# Substitutions in a minibinder against a Caldanaerobacter subterraneus phosphatase

The target is a protein serine/threonine phosphatase from Caldanaerobacter subterraneus, or possibly one domain of it.

Target sequence: MIVAALTDIGNFREKNEDYYYASFDENFPLFIVADGMGGHNGGEIASKLAVESVVAYFKDNYPKLKNKEVSTIREFIESSVKFANKVVYQHACAECDLVGMGTTLTLLFFEKNHFFIGHIGDSRAYLIRDSKIVQITEDHSFVEELVKMGKITHEEARIHPQRNIITRALGVDEDVEVDTFYGDVLPQDILCLCTDGLTNLVADEEILKEFSKNHDINRACENLVNMAKENGGYDNITIVAVKEVTL

Its binding site includes an acidic cluster (D35, D122, D196), glycine-rich loops around G38 and G100, a loop running through I165 and V172, and a helix bearing F142.

The 92-residue binder starts as: GSRLEEANEAIGEFYAVFGARQHGMIPPYLKELGFSKKEIKEALDELFEDNEEVYERLKEKYGDQIDELRRIFKEMKEDLKEIFDRLIERLN

Predicted complex (target, then binder):
């Protein structure tokens, strides 16, 4: 298992409110990105607390699972995200300056020959396979709702003036709806998590091209972050990529 | 009446704290505060009608961030109404 992880404040932001977790332990293959939001350092606190809560939930509870069936793991992932939501929400409620802080969260976990995704917000998970890139997650955003209504294309959504408006976030509400996904892992797959600081400035085809060109995923991630910065670097930029998953 | 005014105040407070990025979280936020789907829709519809009195009251209480709320609602009026209707219907 080969892992690359990079976060960059960007060219304009004073703080990095993105946060990530990337395990280098093949026995604990968990990966997370989060894009925090909220004033008074709320975004920085929300993203970090959410990620750390999911990691702690996995470490404390995953070894106790009675079986490793797909449905059981999906429910576990949903529960881990709902737990993190409760922790962030309760922390915000206890401190008035943090009321309404929140974050996106997208996690990737491997068990046997499967990948699993837990997702809330507009960060993304991609599968790169057979020289194709596919977004696994669906953005919880206004522009995605416009796409689903047939009012705009995905291409138009990418450049829409309100493309950054989200419809779900972790920590804002006492309860939250979590999307889960799973699929088979093949030997040459690359799984990639990223925040919108990358995807707002770098198209899917450029992401695919970079991973196809560079067998070293660390170099590919560095080039993608640099590309986002060259294209403006208006937001925090985070990417986590995983290759050669052997289960 | 007073429920509608309470919901409008909650929208203003949400926007002042969270801003434009989290705009789509307004319906679930109001649901968490105990407003019904009908009350949420009525509050949002009043803001979409560009009610000067409501916006001036919110701006006085929550400041200049309300100008951006007004601009977004005005600019995206029809699409945003439709999106909020779908989001409201999805509330539990």
């Amino acid at each position: 298992m080969i892992v690359a992880a990079l976060t960059d404040i960007g060219n304009f932001r004073e703080k990095n409110e993105d946060y990530y977790y990337a395990s280098f332990d093949e026995n604990f293959p968990l990966f997370i990105v989060a894009d925090g939001m909220g004033g008074h350092n709320g975004g920085e606190i929300a993203s970090k607390l959410a990620v750390e809560s999911v990691v702690a939930y996995f470490k404390d509870n995953y070894p106790k699972l009675k079986n490793k069936e797909v449905s059981t793991i999906r429910e576990f992932i949903e529960s881990s995200v709902k737990f993190a939501n409760k922790v962030v929400y309760q922390h915000a409620c206890a401190e008035c300056d943090l009321v309404g802080m929140g974050t996106t969260l997208t996690l990737l976990f491997f068990e046997k020959n499967h990948f699993f995704i837990g997702h809330i917000g507009d960060s993304r998970a991609y599968l790169i396979r057979d020289s194709k890139i596919v977004q696994i997650t669906e953005d919880h955003s206004f522009v995605e709702e416009l796409v689903k209504m047939g009012k705009i294309t995905h291409e138009e959504a990418r450049i829409h003036p309100q493309r950054n408006i989200i419809t779900r976030a972790l920590g804002v509400d006492e309860d939250v709806e979590v999307d889960t996904f799973y699929g088979d892992v093949l030997p040459q797959d690359i799984l990639c998590l990223c925040t919108d600081g990358l995807t707002n400035l770098v198209a899917d085809e450029e992401i695919l091209k970079e991973f196809s060109k560079n067998h070293d995923i660390n170099r590919a991630c560095e080039n993608l972050v640099n590309m986002a910065k060259e294209n403006g670097g208006y937001d925090n930029i985070t990417i986590v990529a995983v290759k050669e998953v052997t289960l | 009446g007073s429920r509608l005014e309470e919901a409008n105040e909650a929208i203003g407070e949400f926007y002042a704290v969270f801003g434009a990025r989290q705009h789509g979280m307004i319906p679930p936020y109001l649901k968490e505060l105990g407003f019904s789907k009908k009350e949420i829709k009525e509050a949002l519809d009043e803001l979409f009608e560009d009610n000067e009195e409501v916006y001036e009251r919110l701006k006085e209480k929550y400041g200049d961030q309300i100008d951006e709320l007004r601009r977004i609602f005005k600019e995206m009026k029809e699409d945003l109404k439709e999106i909020f209707d779908r989001l409201i219907e999805r509330l539990n």

All structures and effects on binding described here are computed, not measured. Each mutant is made from, and compared with, the working design, the best so far.

1. Q: Binder G24, in helix 2, makes a backbone hydrogen bond with target I166. Is it true that G24F is predicted to bind more poorly? A: No, it is predicted to bind far more strongly. The ring lies against target F142, I165 and T167, probably covering a largely nonpolar patch that glycine cannot reach. G24F joins the working design.

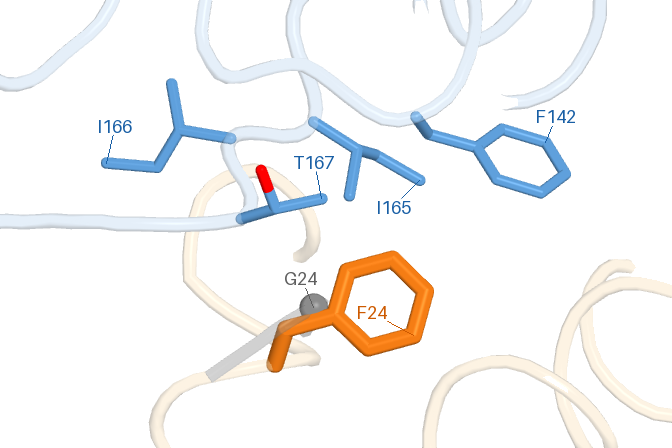
G24F beside target F142, I165, I166 and T167, with the old residue in gray, the new in orange and target residues in blue. Each close-up shows one of several predicted models, with close polar atoms joined by dashes; the text counts only contacts that most of the models share.

2. Q: Binder V17, in helix 1, only grazes target G39. Which way does V17R shift predicted affinity? A: Upward. Arginine hydrogen-bonds to the backbone of target D97, which its length probably brings within reach, and binder K31 gains a salt bridge with target E174. V17R is kept.

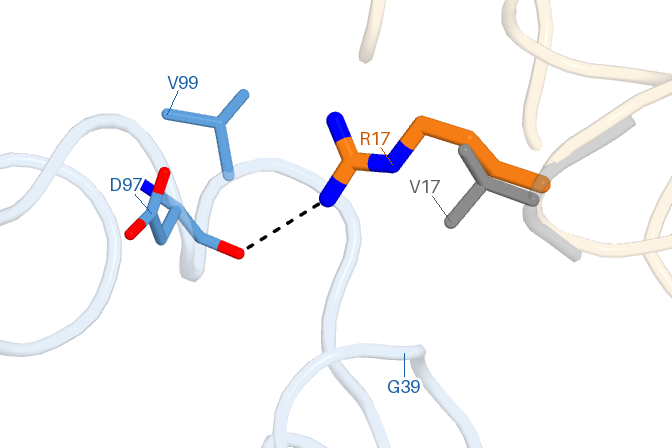
V17R with target G39, D97 and V99.

3. Q: Binder R21, in a loop, forms salt bridges with target D35, D122 and D196 and a backbone hydrogen bond with I166. Does R21I enhance modelled binding? A: No, it greatly reduces it. Isoleucine keeps the backbone bond and touches target N164, but the salt bridges vanish, as do those from binder K31 to target D173 and E174. The acidic cluster probably needs a positive partner, and R21 stays.

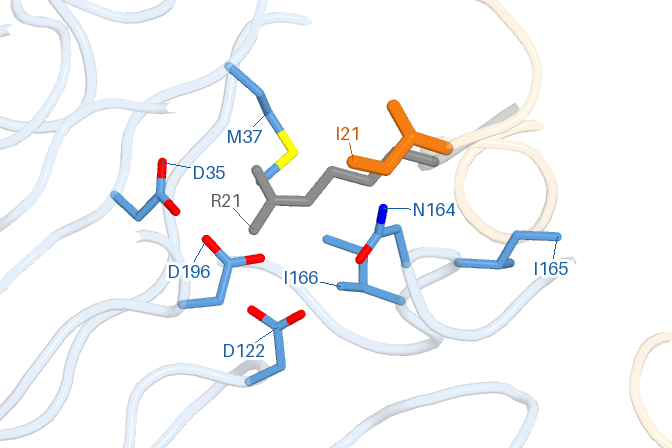
R21I with target D35, D122, N164, I166 and D196.

4. Q: Binder F18, in helix 1, rests on target G38 and G100. Would you expect F18W to destabilise the complex? A: Yes, the predicted loss is large. Tryptophan touches target G38 and G39 but leaves G100, and binder K31 loses its bridge to target E174. The larger ring may fit badly against these loops. F18 stays.

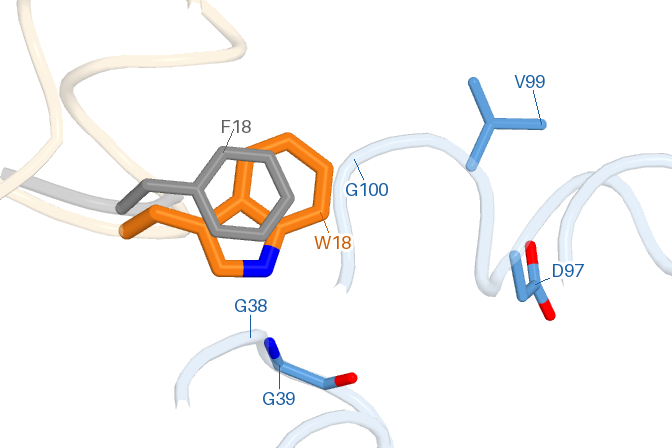
F18W with target G38, G39 and G100.

5. Q: Binder M25, in helix 2, lies across target T167, R168 and V172. Is M25G expected to bind more poorly than the working design? A: Yes, far more poorly. Glycine retains only a faint contact with target V172, so it likely leaves a gap and may also loosen the helix. M25 is retained.

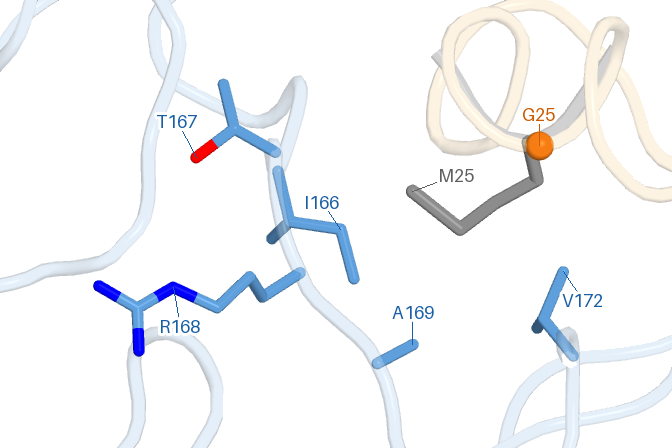
M25G with target T167, R168 and V172.

6. Q: Binder M76, in helix 5, contacts target F142 and H160. In which direction does M76N move computed affinity? A: Affinity is predicted to rise. Asparagine still touches target F142 but no longer H160, and the bridge from binder K31 to target E174 is lost. These contacts do not explain the gain. M76N is carried forward.

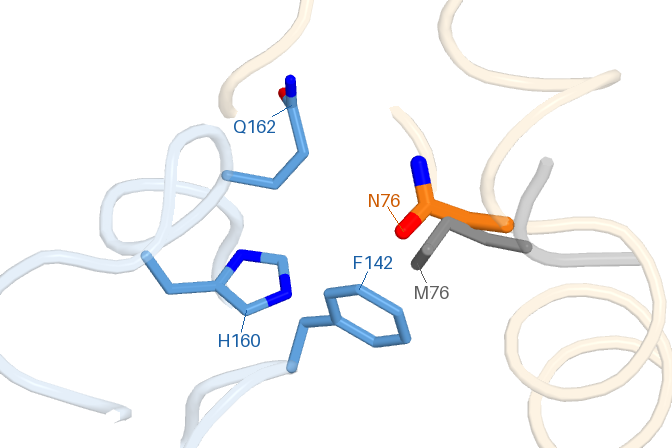
M76N with target F142, H160 and Q162.

7. Q: Binder F24 now sits against target F142, I165, I166 and T167. Does F24S enhance predicted binding? A: No, predicted binding falls sharply. The modelled placement is too uncertain to assign contacts to serine. Like glycine, it probably lacks the nonpolar bulk this patch needs. F24 stays.

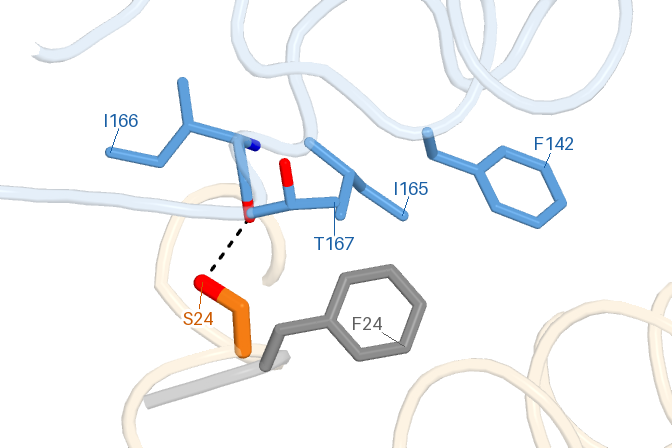
F24S with target F142, I165, I166 and T167.

8. Q: Binder E82, in helix 5, leans on target M149. Would you expect E82Q to destabilise the complex? A: No, predicted stability is about the same. Glutamine makes the same contact, suggesting that the charge matters little here. The working design keeps E82.

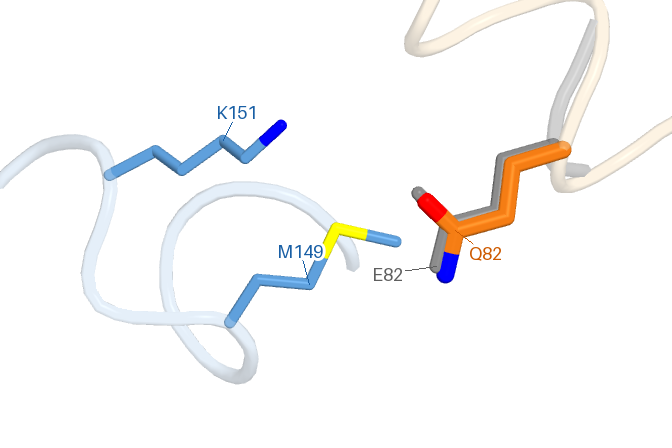
E82Q with target M149 and K151.

9. Q: Binder H23, in helix 2, just brushes target I165. Is it true that H23L weakens modelled binding? A: No, this mutant is predicted to bind more strongly. Leucine settles against target I165, plausibly because an aliphatic side chain matches isoleucine better than polar histidine does. H23L enters the working design.

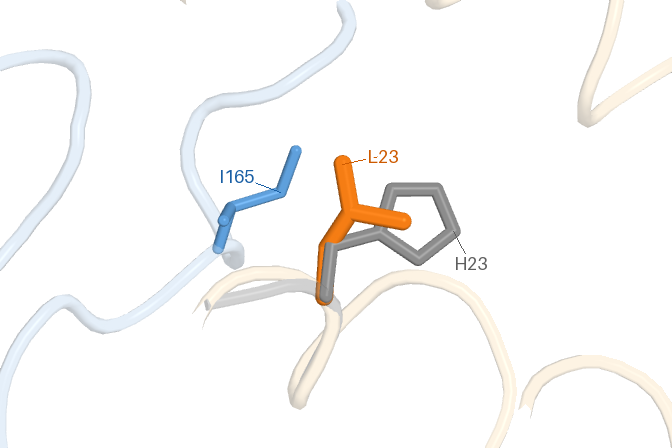
H23L with target I165.

10. Q: Binder R86, in helix 5, forms a salt bridge with target E145. Which way does R86L shift predicted affinity? A: Neither way to any clear degree. Leucine finds no lasting target contact, while target K151 gains a salt bridge with binder E82 and loses its packing against binder D79. The original bridge may be dispensable, or the new one may compensate. R86 remains.

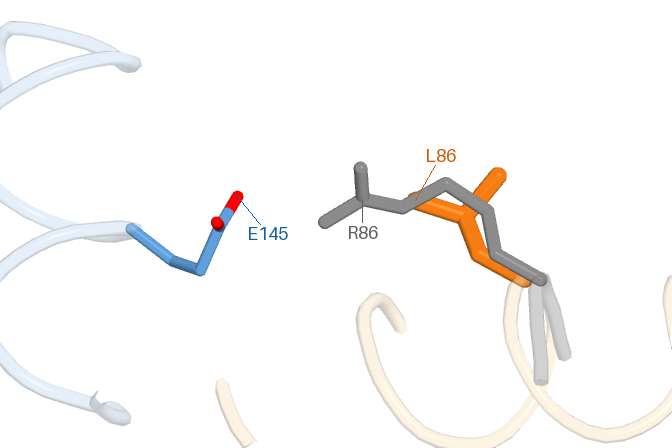
R86L with target E145.

11. Q: Binder A20, in a loop, makes only light contact with target Q162 and I165. Does A20E enhance computed binding? A: No, it is essentially unaltered. Glutamate meets target N164, and binder N76 gains a hydrogen bond to target Q162. The cost of drawing polar groups out of water may cancel these gains. A20E is set aside.

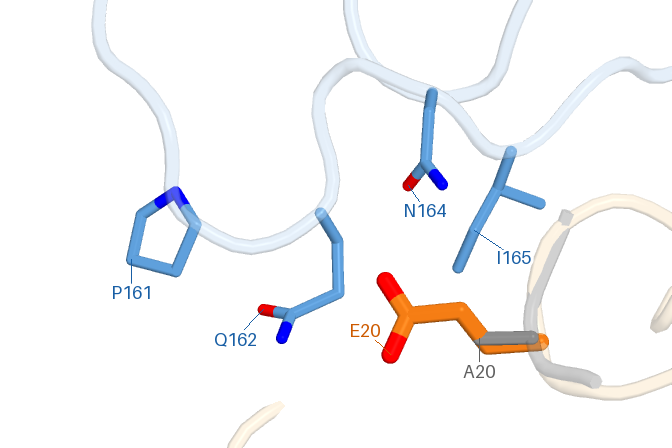
A20E with target Q162, N164 and I165.

12. Q: Binder F18 still rests on target G38 and G100. Would you expect F18N to destabilise the complex? A: No, modelled stability is comparable. Asparagine hydrogen-bonds to the backbone of target G39. Binder R17 moves its hydrogen bond from the backbone of target D97 to that of V99, and binder E32 loses contact with V99. Given the tryptophan result, this position seems to tolerate a smaller polar residue better than extra bulk. F18 is retained.

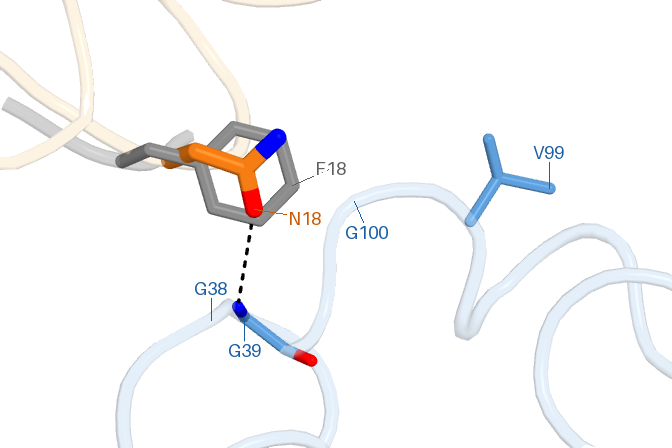
F18N with target G38, G39, V99 and G100.

13. Q: Binder E32, in helix 2, hydrogen-bonds to target Y89 and touches C93 and V99. Is E32L predicted to bind more poorly? A: No, predicted binding is comparable. Leucine keeps the contacts with target C93 and V99 without the hydrogen bond, so that bond probably adds little. E32 stays.

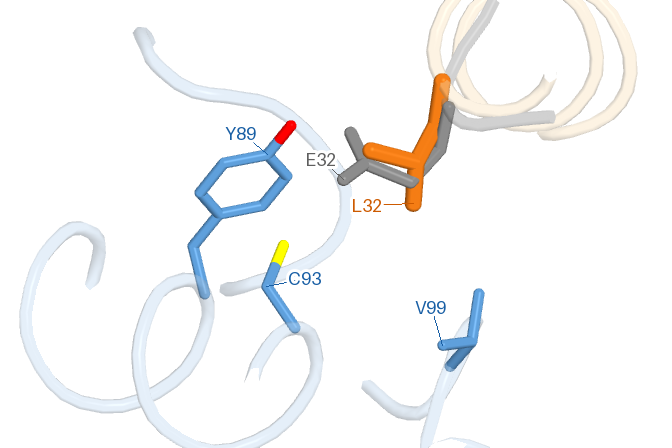
E32L with target Y89, C93 and V99.

14. Q: Binder E82 lies against target M149. In which direction does E82M move expected affinity? A: Neither; it is predicted to stay about level. Methionine also contacts target M149, as glutamate and glutamine do, suggesting that this spot is indifferent to polarity. E82M is not adopted.

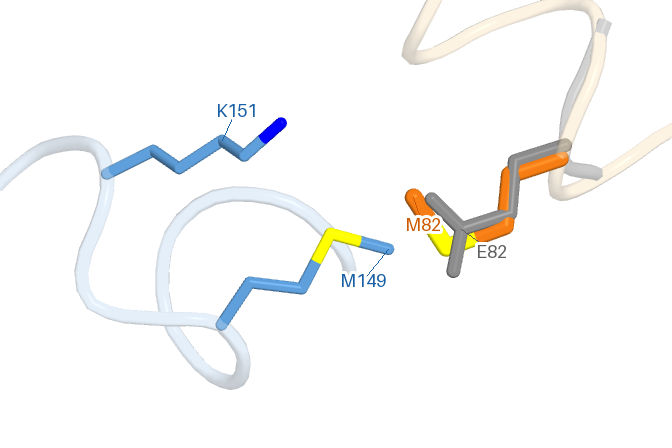
E82M with target M149 and K151.

15. Q: Binder Q22, in a loop, touches target M37 and hydrogen-bonds to the backbone of G100. Does Q22Y enhance predicted binding? A: No, it is much the same. Tyrosine contacts target M37, I166, A169 and V172 and hydrogen-bonds to the backbone of G102. Binder R21 gains a hydrogen bond to the backbone of target N164, and target K151 trades packing against binder D79 for a salt bridge with binder E82. The contacts do not explain why this wider footprint brings no gain. Q22 stays.

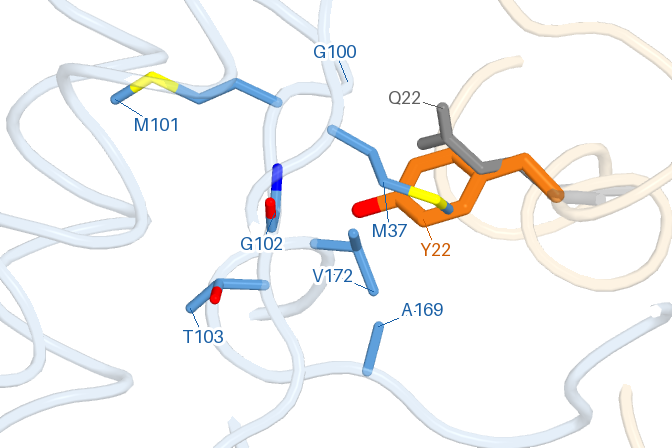
Q22Y with target M37, G100, G102, A169 and V172.

The best design overall is V17R/H23L/G24F/M76N. It is predicted to bind far better than the start, and its interface is modelled with confidence.

Final sequence: GSRLEEANEAIGEFYARFGARQLFMIPPYLKELGFSKKEIKEALDELFEDNEEVYERLKEKYGDQIDELRRIFKENKEDLKEIFDRLIERLN

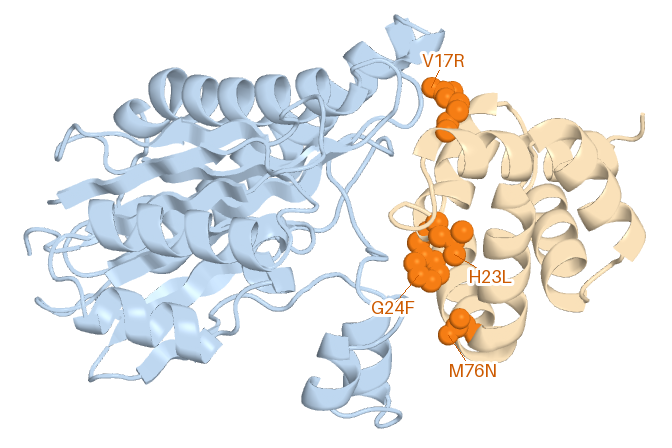
The final complex, with the target in pale blue, the binder in pale orange and the side chains changed by V17R/H23L/G24F/M76N as orange spheres.

The predictions favor a binder anchored by three positions: arginine at 21 for the target's acidic cluster, a large nonpolar side chain such as phenylalanine at 24 for target F142, I165 and T167, and a long one such as methionine at 25 for target T167, R168 and V172. They also favor arginine at binder position 17 to reach the target's loop backbone, leucine at 23 against target I165 and, for unclear reasons, asparagine at 76.

Binder positions 20, 22, 32, 82 and 86 accept the substitutions tried with little predicted change, even when contacts are added, and position 18 takes phenylalanine or asparagine. The changes to avoid, by these predictions, are replacing the charge at 21 with a nonpolar side chain, shrinking 24 or 25, and enlarging 18 to tryptophan.